Interviewer: The binder covers a patch of loops, strands and short helical stretches on a YokE-like PH domain-containing protein from Pseudoleptotrichia goodfellowii.

The target sequence: MAFKKLDIKGNIEKYFRENGISYDRNYLLLARRKLFWNIWDVYSQIEEELSKACVVLVKKDEVEFFFCPIKMNGFSSMTMKIGEKRFKLNKNEILSFEIKKILIAYKIRIETKDSVEVFFVEGKIFGKNWIDENVEYIKELLK

The starting binder, a 63-residue minibinder: DEDLIIQFKMVSGNIIFTAMNIVRLMEEGKEDSPKEIREDLKQLRALLDAAELVAKEWIKRNQ

Predicted starting complex, target first:
């Protein structure tokens, strides 16, 4: 069997089902991205960025985050380890939750009293239609 | 233009990973490898189109 690219949607939904977590189209995989890479060690730079990924689950009155480091196994495969750490924010703890469509991705800015966090999500152009659908669903929830 | 640089990195990472996956598929040489390689080549073309879109916007802003 040929190894495939990481099935992000499948892995997240399996985790939710196995842990009794209700979901709809209300989750995304959030990535942090570095502005500056060491171009002489691109693999390490990608590896570090992937290690800081998280899943967000957005509900009407709360948002839950699941740490989700993605480990690379050379270029042959990647694995996700979802939810070893989790935390919730209630709606009143979120000062802003902004989703901006940029040229080929989404930029997400989440502000709380303690921090401002910026994340990126791959858009439709990367062949992942479910992401666009989930973004639209989340925007309706946040209205 | 930081968002453009970040977006180009996103595309570049996907290009690198997809290209190396084609190498793996050739090395394994399994029955479904040719089909998977064709799908990855199609993905590479889409990624190059995305890279061009991002690069052209960067060039436009920095000419």
């Amino acid at each position: 069997m040929a190894f495939k690219k990481l099935d992000i949607k499948g892995n997240i939904e399996k985790y939710f089902r196995e842990n009794g977590i209700s979901y709809d189209r209300n989750y995304l995989l959030l990535a942090r991205r570095k502005l500056f890479w060491n171009i002489w060690d691109v693999y390490s730079q990608i590896e570090e960025e992937l290690s800081k990924a998280c899943v967000v689950l957005v509900k009407k009155d709360e948002v839950e985050f699941f740490f989700c480091p993605i480990k690379m196994n050379g270029f042959s495969s990647m694995t996700m380890k979802i939810g070893e750490k989790r935390f919730k924010l209630n709606k009143n703890e979120i000062l802003s939750f902004e989703i901006k469509k940029i040229l080929i991705a989404y930029k997400i800015r989440i502000e709380t009293k303690d921090s401002v966090e910026v994340f990126f999500v791959e858009g439709k152009i990367f062949g992942k239609n479910w992401i666009d659908e989930n973004v639209e669903y989340i925007k309706e929830l946040l209205k | 233009d930081e968002d453009l640089i970040i977006q180009f990195k996103m595309v570049s990472g996907n290009i690198i990973f997809t290209a190396m996956n084609i190498v793996r598929l050739m090395e394994e040489g399994k029955e479904d490898s040719p089909k998977e390689i064709r799908e990855d080549l199609k993905q590479l073309r889409a990624l190059l189109d995305a890279a061009e879109l991002v690069a052209k916007e960067w060039i436009k802003r920095n000419q």

How do they meet?

Designer: The binder's first helix runs from the target's Arg33–Leu35 segment, past Glu122, to a hydrophobic patch around Met72, Phe75 and Met78. Its second helix rests on the target's Leu103, Ile104, Ile125 and Phe126. All structures and affinities here are predictions, with no measurements behind them. Each trial changes the parent sequence, the best binder so far.

Interviewer: What comes of isoleucine in place of Phe17, lysine in place of Arg24 and methionine in place of Leu25, all in the first helix?

Designer: Predicted affinity is about the same, so the parent stays. Ile17 keeps the target's Met78 and trades Met72 and Phe75 for Phe3, suggesting that the patch accepts other hydrophobic shapes. Lys24 still meets the target's Ser76, and position 25 has no steady partner either way.

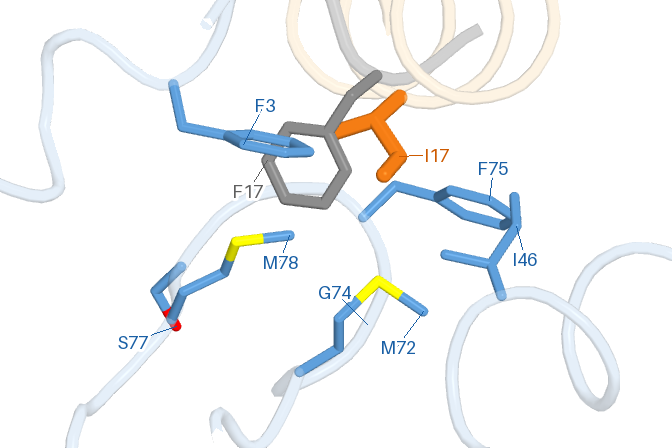
Isoleucine in place of Phe17 near target Phe3, Met72, Phe75 and Met78, with the old side chain gray, the new one orange and target residues blue. These views use one predicted model apiece and draw its polar contacts as dashes; the description keeps to bonds found in a majority of the models.

Interviewer: And tyrosine in place of Gln43, in the second helix?

Designer: Predicted affinity is higher, and this becomes the parent. Glutamine only grazes the target's Phe126, whereas tyrosine lies against both Phe126 and Lys4. The broad ring probably covers more of their nonpolar surface.

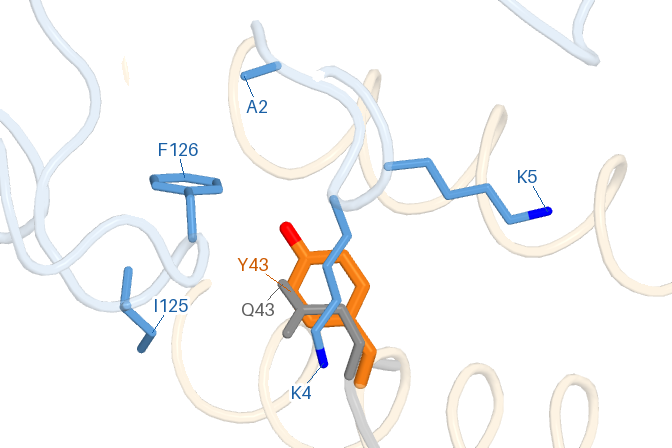
Tyrosine in place of Gln43, beside target Lys4 and Phe126.

Interviewer: Methionine in place of Phe17?

Designer: Predicted affinity holds level, and the parent stays. Methionine keeps the target's Met72 and Phe75 but loses Phe3, Ile46 and Met78, while binder Ile16 picks up target Val42. An aromatic ring seems optional here.

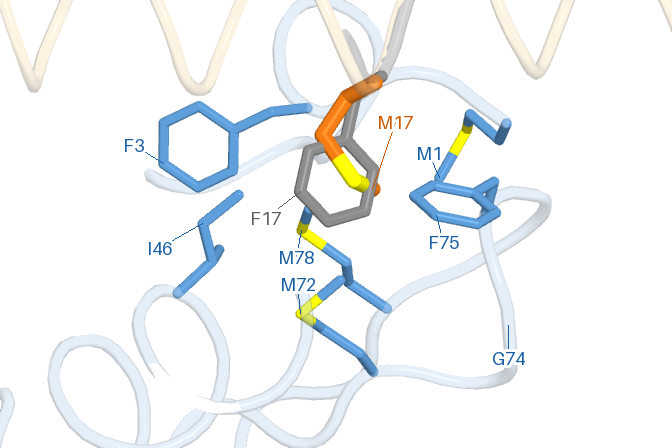
Methionine in place of Phe17, among target Phe3, Ile46, Met72, Phe75 and Met78.

Interviewer: What about leucine in place of Ile6, early in the first helix?

Designer: It gives lower predicted affinity and is dropped. Leucine retains the target's Arg33, Leu35 and Phe120 and adds Lys34, so the contacts don't explain the loss. Isoleucine's branching near the backbone may simply fit better.

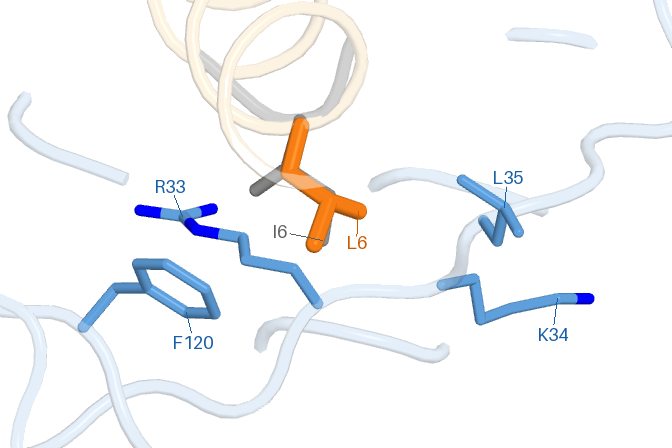
Leucine in place of Ile6, with target Arg33, Lys34, Leu35 and Phe120.

Interviewer: Take asparagine in place of Gln7, valine in place of Ile16 and serine in place of Phe17.

Designer: Predicted affinity is much lower, so none is kept. The shorter Asn7 hydrogen-bonds to the target backbone at Ile102 instead of Leu103 and Ile104. Val16 still touches target Phe75, but Ser17 leaves the hydrophobic patch and meets only Met1. Uncovering that patch is plausibly costly, though the changes can't be separated.

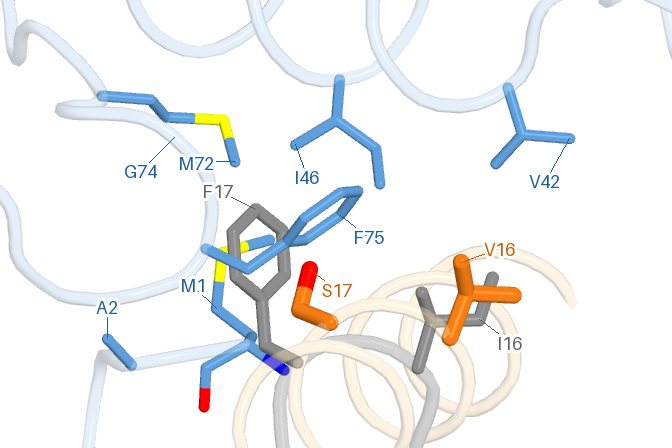
Serine in place of Phe17 and valine in place of Ile16, near target Met1, Met72 and Phe75.

Interviewer: How about tyrosine in place of Ile6, alanine in place of Lys9 and lysine in place of Arg38?

Designer: This set is lower in predicted affinity, and the parent stands. Tyr6 swaps the target's Leu35 for Lys34. Ala9 gives up lysine's hydrogen bonds to the target backbone at Lys34 and Leu35, along with its contact with Trp37. Position 38, in the second helix, has no steady partner, so the other changes are likelier causes.

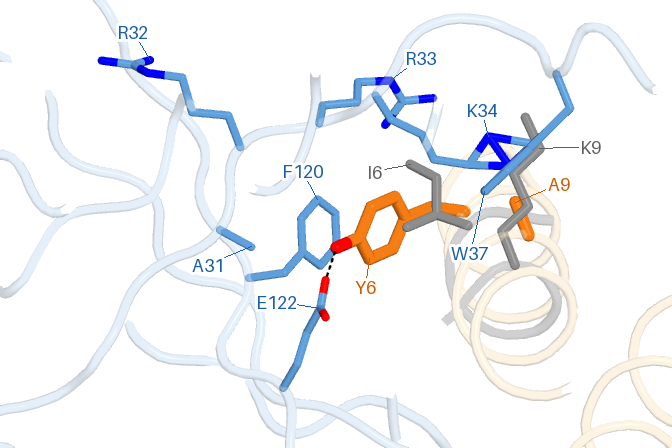
Tyrosine in place of Ile6 and alanine in place of Lys9, near target Arg33, Lys34, Trp37 and Phe120.

Interviewer: Glutamine in place of Lys9, alanine in place of Val11 and glycine in place of Ala50?

Designer: Predicted affinity is higher, and all three carry forward. Gln9 hydrogen-bonds to the target backbone at Lys34 and Phe36 and rests against Phe36. A neutral amide may suit this positively charged segment better than lysine. Ala11 and Gly50 largely withdraw from the target's Ile104, Ile125 and Phe126, perhaps letting the helices settle, since binder Met10 gains target Phe120 and binder Val54 gains Leu103. No single change can take the credit.

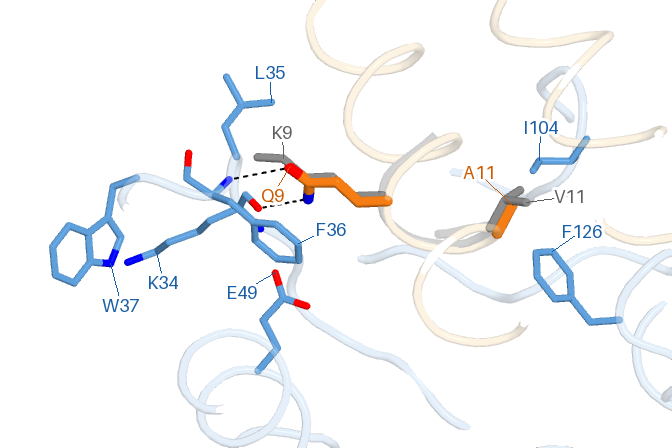
Glutamine in place of Lys9 and alanine in place of Val11, with target Lys34, Phe36, Ile104 and Phe126.

Interviewer: What follows from arginine in place of Asn14, aspartate in place of Asn21 and arginine in place of Glu27?

Designer: Together they give higher predicted affinity and a new parent. Arg14 keeps the target's Phe3 and Phe126 and turns a hydrogen bond with Glu122 into a salt bridge. Its long stem and charged tip plausibly suit an acid flanked by aromatic rings. Asp21 retains a hydrogen bond to the backbone of target Met1 and now also rests against that residue, so it may contribute too. Position 27 has no steady contact.

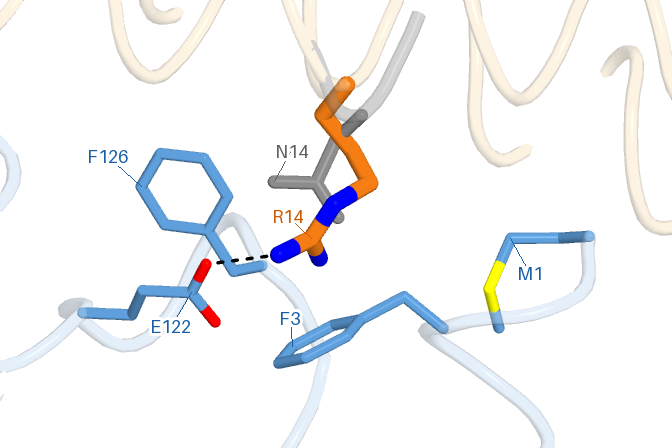
Arginine in place of Asn14, with target Phe3, Glu122 and Phe126.

Interviewer: Aspartate in place of Leu4, glutamate in place of Ile6 and glutamine in place of Leu47?

Designer: Predicted affinity is far lower, and they are discarded. Glu6 loses the target's Arg33 and Lys34 despite their opposite charge, and sits against Leu35 and Phe120. Binder Glu2, Asp3 and Ile5 lose contacts too. Position 4 still only brushes target Leu103, and Gln47 still meets Phe126. Putting polar groups against nonpolar surface is a likely cost.

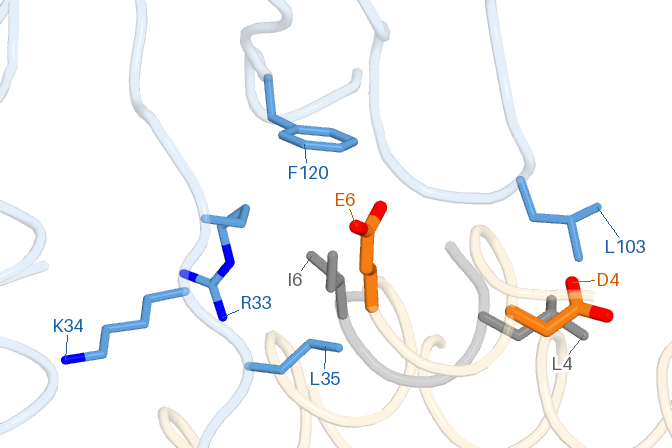
Glutamate in place of Ile6 and aspartate in place of Leu4, near target Arg33, Leu35, Leu103 and Phe120.

Interviewer: Consider aspartate in place of Ala11, tyrosine in place of Arg14 and arginine in place of Phe17.

Designer: Much lower predicted affinity rules this out. The binder can't be placed reliably, so there are no new contacts to read. Judging from the parent, the changes would remove the salt bridge to target Glu122 and bring charges to hydrophobic surfaces.

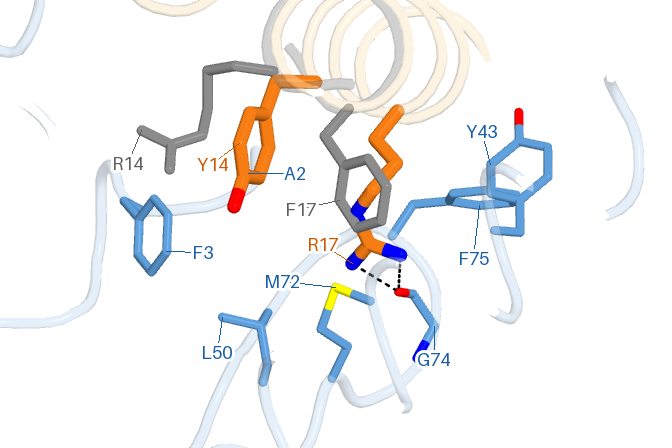
Arginine in place of Phe17 and tyrosine in place of Arg14, with target Phe3, Met72 and Phe75.

Interviewer: Methionine in place of Gln7, alanine in place of Tyr43 and phenylalanine in place of Glu57?

Designer: Predicted affinity is lower, so the parent remains. Met7 lies along the target's Ile102 to Ala105 but lacks glutamine's backbone hydrogen bonds. Ala43 loses the target's Met1, Lys4 and Phe126, including a hydrogen bond to the Phe126 backbone. Phe57 meets target Leu103, as glutamate does. Either loss could explain the result.

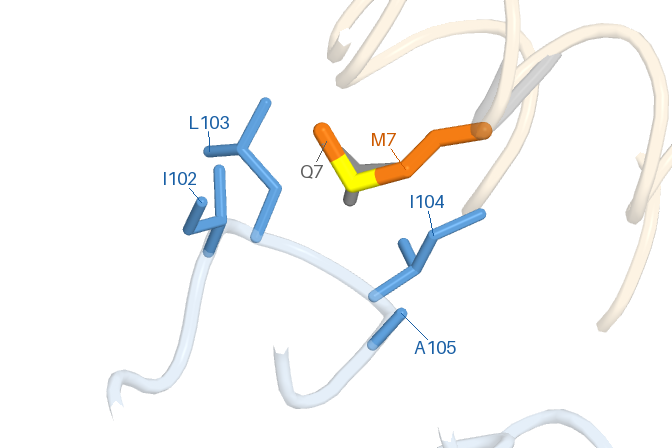
Methionine in place of Gln7, alongside target Ile102, Leu103, Ile104 and Ala105.

Interviewer: What of glutamate in place of Gln9, asparagine in place of Arg14 and glutamine in place of Tyr43?

Designer: These leave predicted affinity far lower and aren't adopted. Glu9 has no steady contact, probably because it can't donate hydrogen bonds to the target backbone. Asn14 reduces the salt bridge with target Glu122 to a hydrogen bond and loses Phe3. Gln43 bonds to the backbone of target Ile125 but gives up the ring's packing.

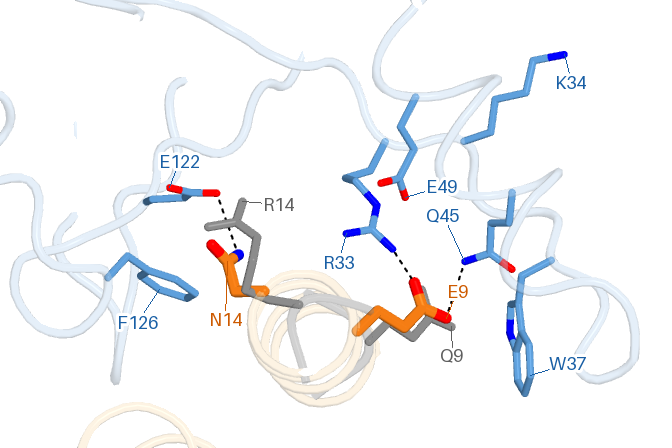
Glutamate in place of Gln9 and asparagine in place of Arg14, near target Lys34, Glu122 and Phe126.

Interviewer: And glycine in place of Gln9, valine in place of Ala11 and asparagine in place of Arg14?

Designer: The result is lower predicted affinity, and the parent stays. Gly9 loses the backbone bonds and only skims target Trp37, while Asn14 again forfeits the salt bridge. Val11 regains packing against target Phe126, which apparently doesn't compensate.

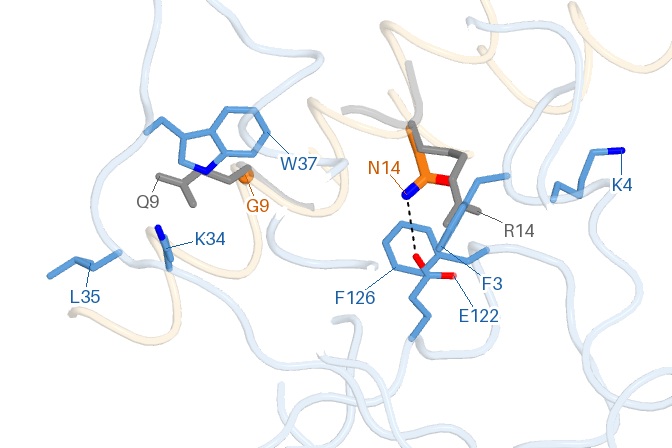
Asparagine in place of Arg14 and glycine in place of Gln9, near target Lys34, Trp37, Glu122 and Phe126.

Interviewer: Tyrosine in place of Gln9, tyrosine in place of Phe17 and leucine in place of Glu57?

Designer: Predicted affinity is much lower, and the set is dropped. Tyr9 leaves the target's Lys34–Phe36 loop to hydrogen-bond with Gln45. Tyr17 keeps the target's Met72 and Phe75 and gains Phe3, but loses Ile46, Met78 and the target's own Tyr43. Its hydroxyl may suit that patch poorly, though position 9 could equally be responsible. Leu57 still meets target Leu103.

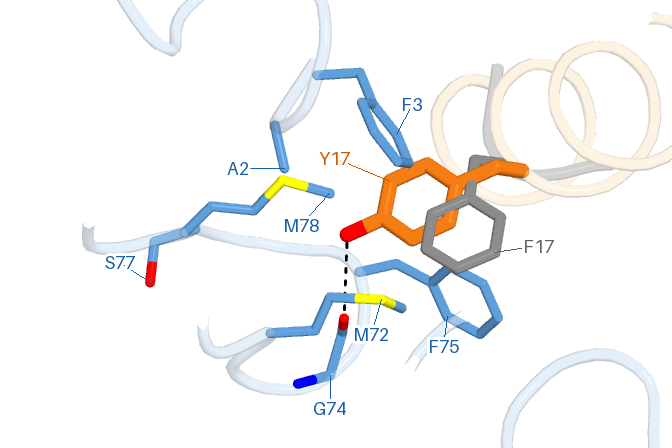
Tyrosine in place of Phe17, among target Phe3, Met72, Phe75 and Met78.

Interviewer: Valine in place of Ile16, by itself?

Designer: Predicted affinity is essentially unchanged, so the parent is retained. Valine loses target Val42 and only grazes Phe75, and some binder contacts with target Met1 lapse. These appear to matter little, which hints that the earlier loss involving Val16 comes from its companion changes.

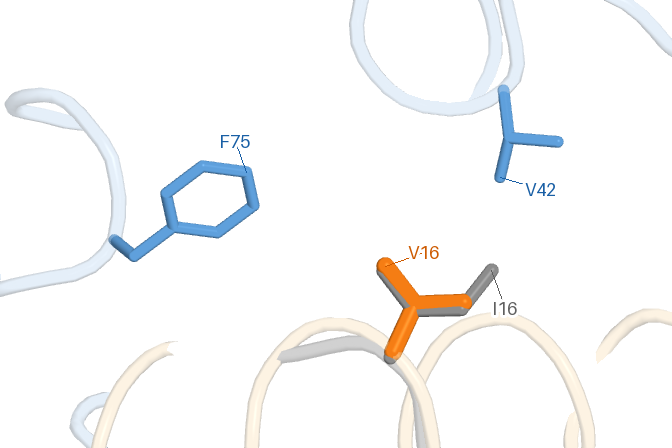
Valine in place of Ile16, near target Val42 and Phe75.

Interviewer: Asparagine in place of Ile6?

Designer: On its own it makes predicted affinity far lower, and it isn't kept. Asparagine still meets the target's Arg33 and Phe120 but loses Lys34. Binder Arg14 ends up near the like-charged target Arg33, and binder Tyr43 loses its hydrogen bond to the Phe126 backbone. With the leucine result, this suggests that the site needs both hydrophobicity and a particular shape.

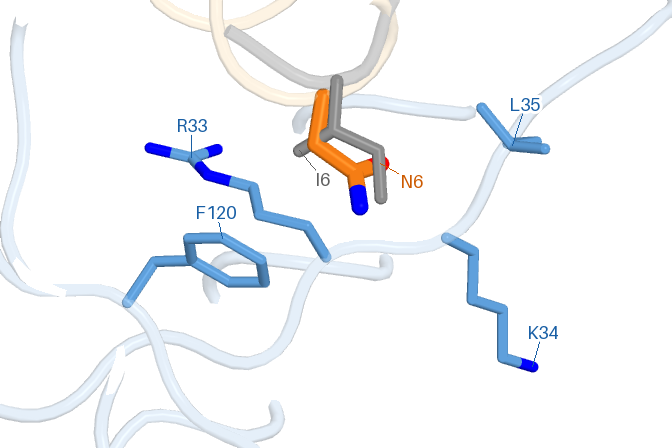
Asparagine in place of Ile6, with target Arg33, Lys34, Leu35 and Phe120.

Interviewer: Which design comes out best?

Designer: The parent carrying Gln9, Ala11, Arg14, Asp21, Arg27, Tyr43 and Gly50. Its predicted affinity is much higher than the starting binder's, and its interface is modelled with confidence.

Its sequence: DEDLIIQFQMASGRIIFTAMDIVRLMREGKEDSPKEIREDLKYLRALLDGAELVAKEWIKRNQ

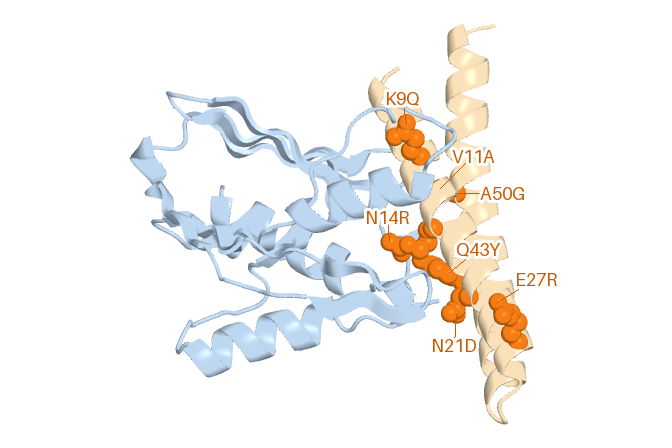
The final complex, with the target pale blue, the binder pale orange and side chains that differ from the start as orange spheres.

Interviewer: So what does this target want from a binder?

Designer: The predictions favor isoleucine at binder position 6, against the target's Arg33 and Phe120, and tyrosine at 43, against Lys4 and Phe126. Single changes support both. Position 17 suits a hydrophobic side chain over the target's Met72 and Phe75 patch, with phenylalanine, methionine and apparently isoleucine all serving.

Combined changes point, less certainly, to glutamines at 7 and 9 that hydrogen-bond to target loop backbones, and arginine at 14 paired with target Glu122. Small residues are accepted at 11 and 50, and position 16 tolerates valine. The predictions argue against polar residues or even leucine at 6, polar or charged ones at 17, and giving up the backbone hydrogen bonds, the salt bridge or the ring at 43.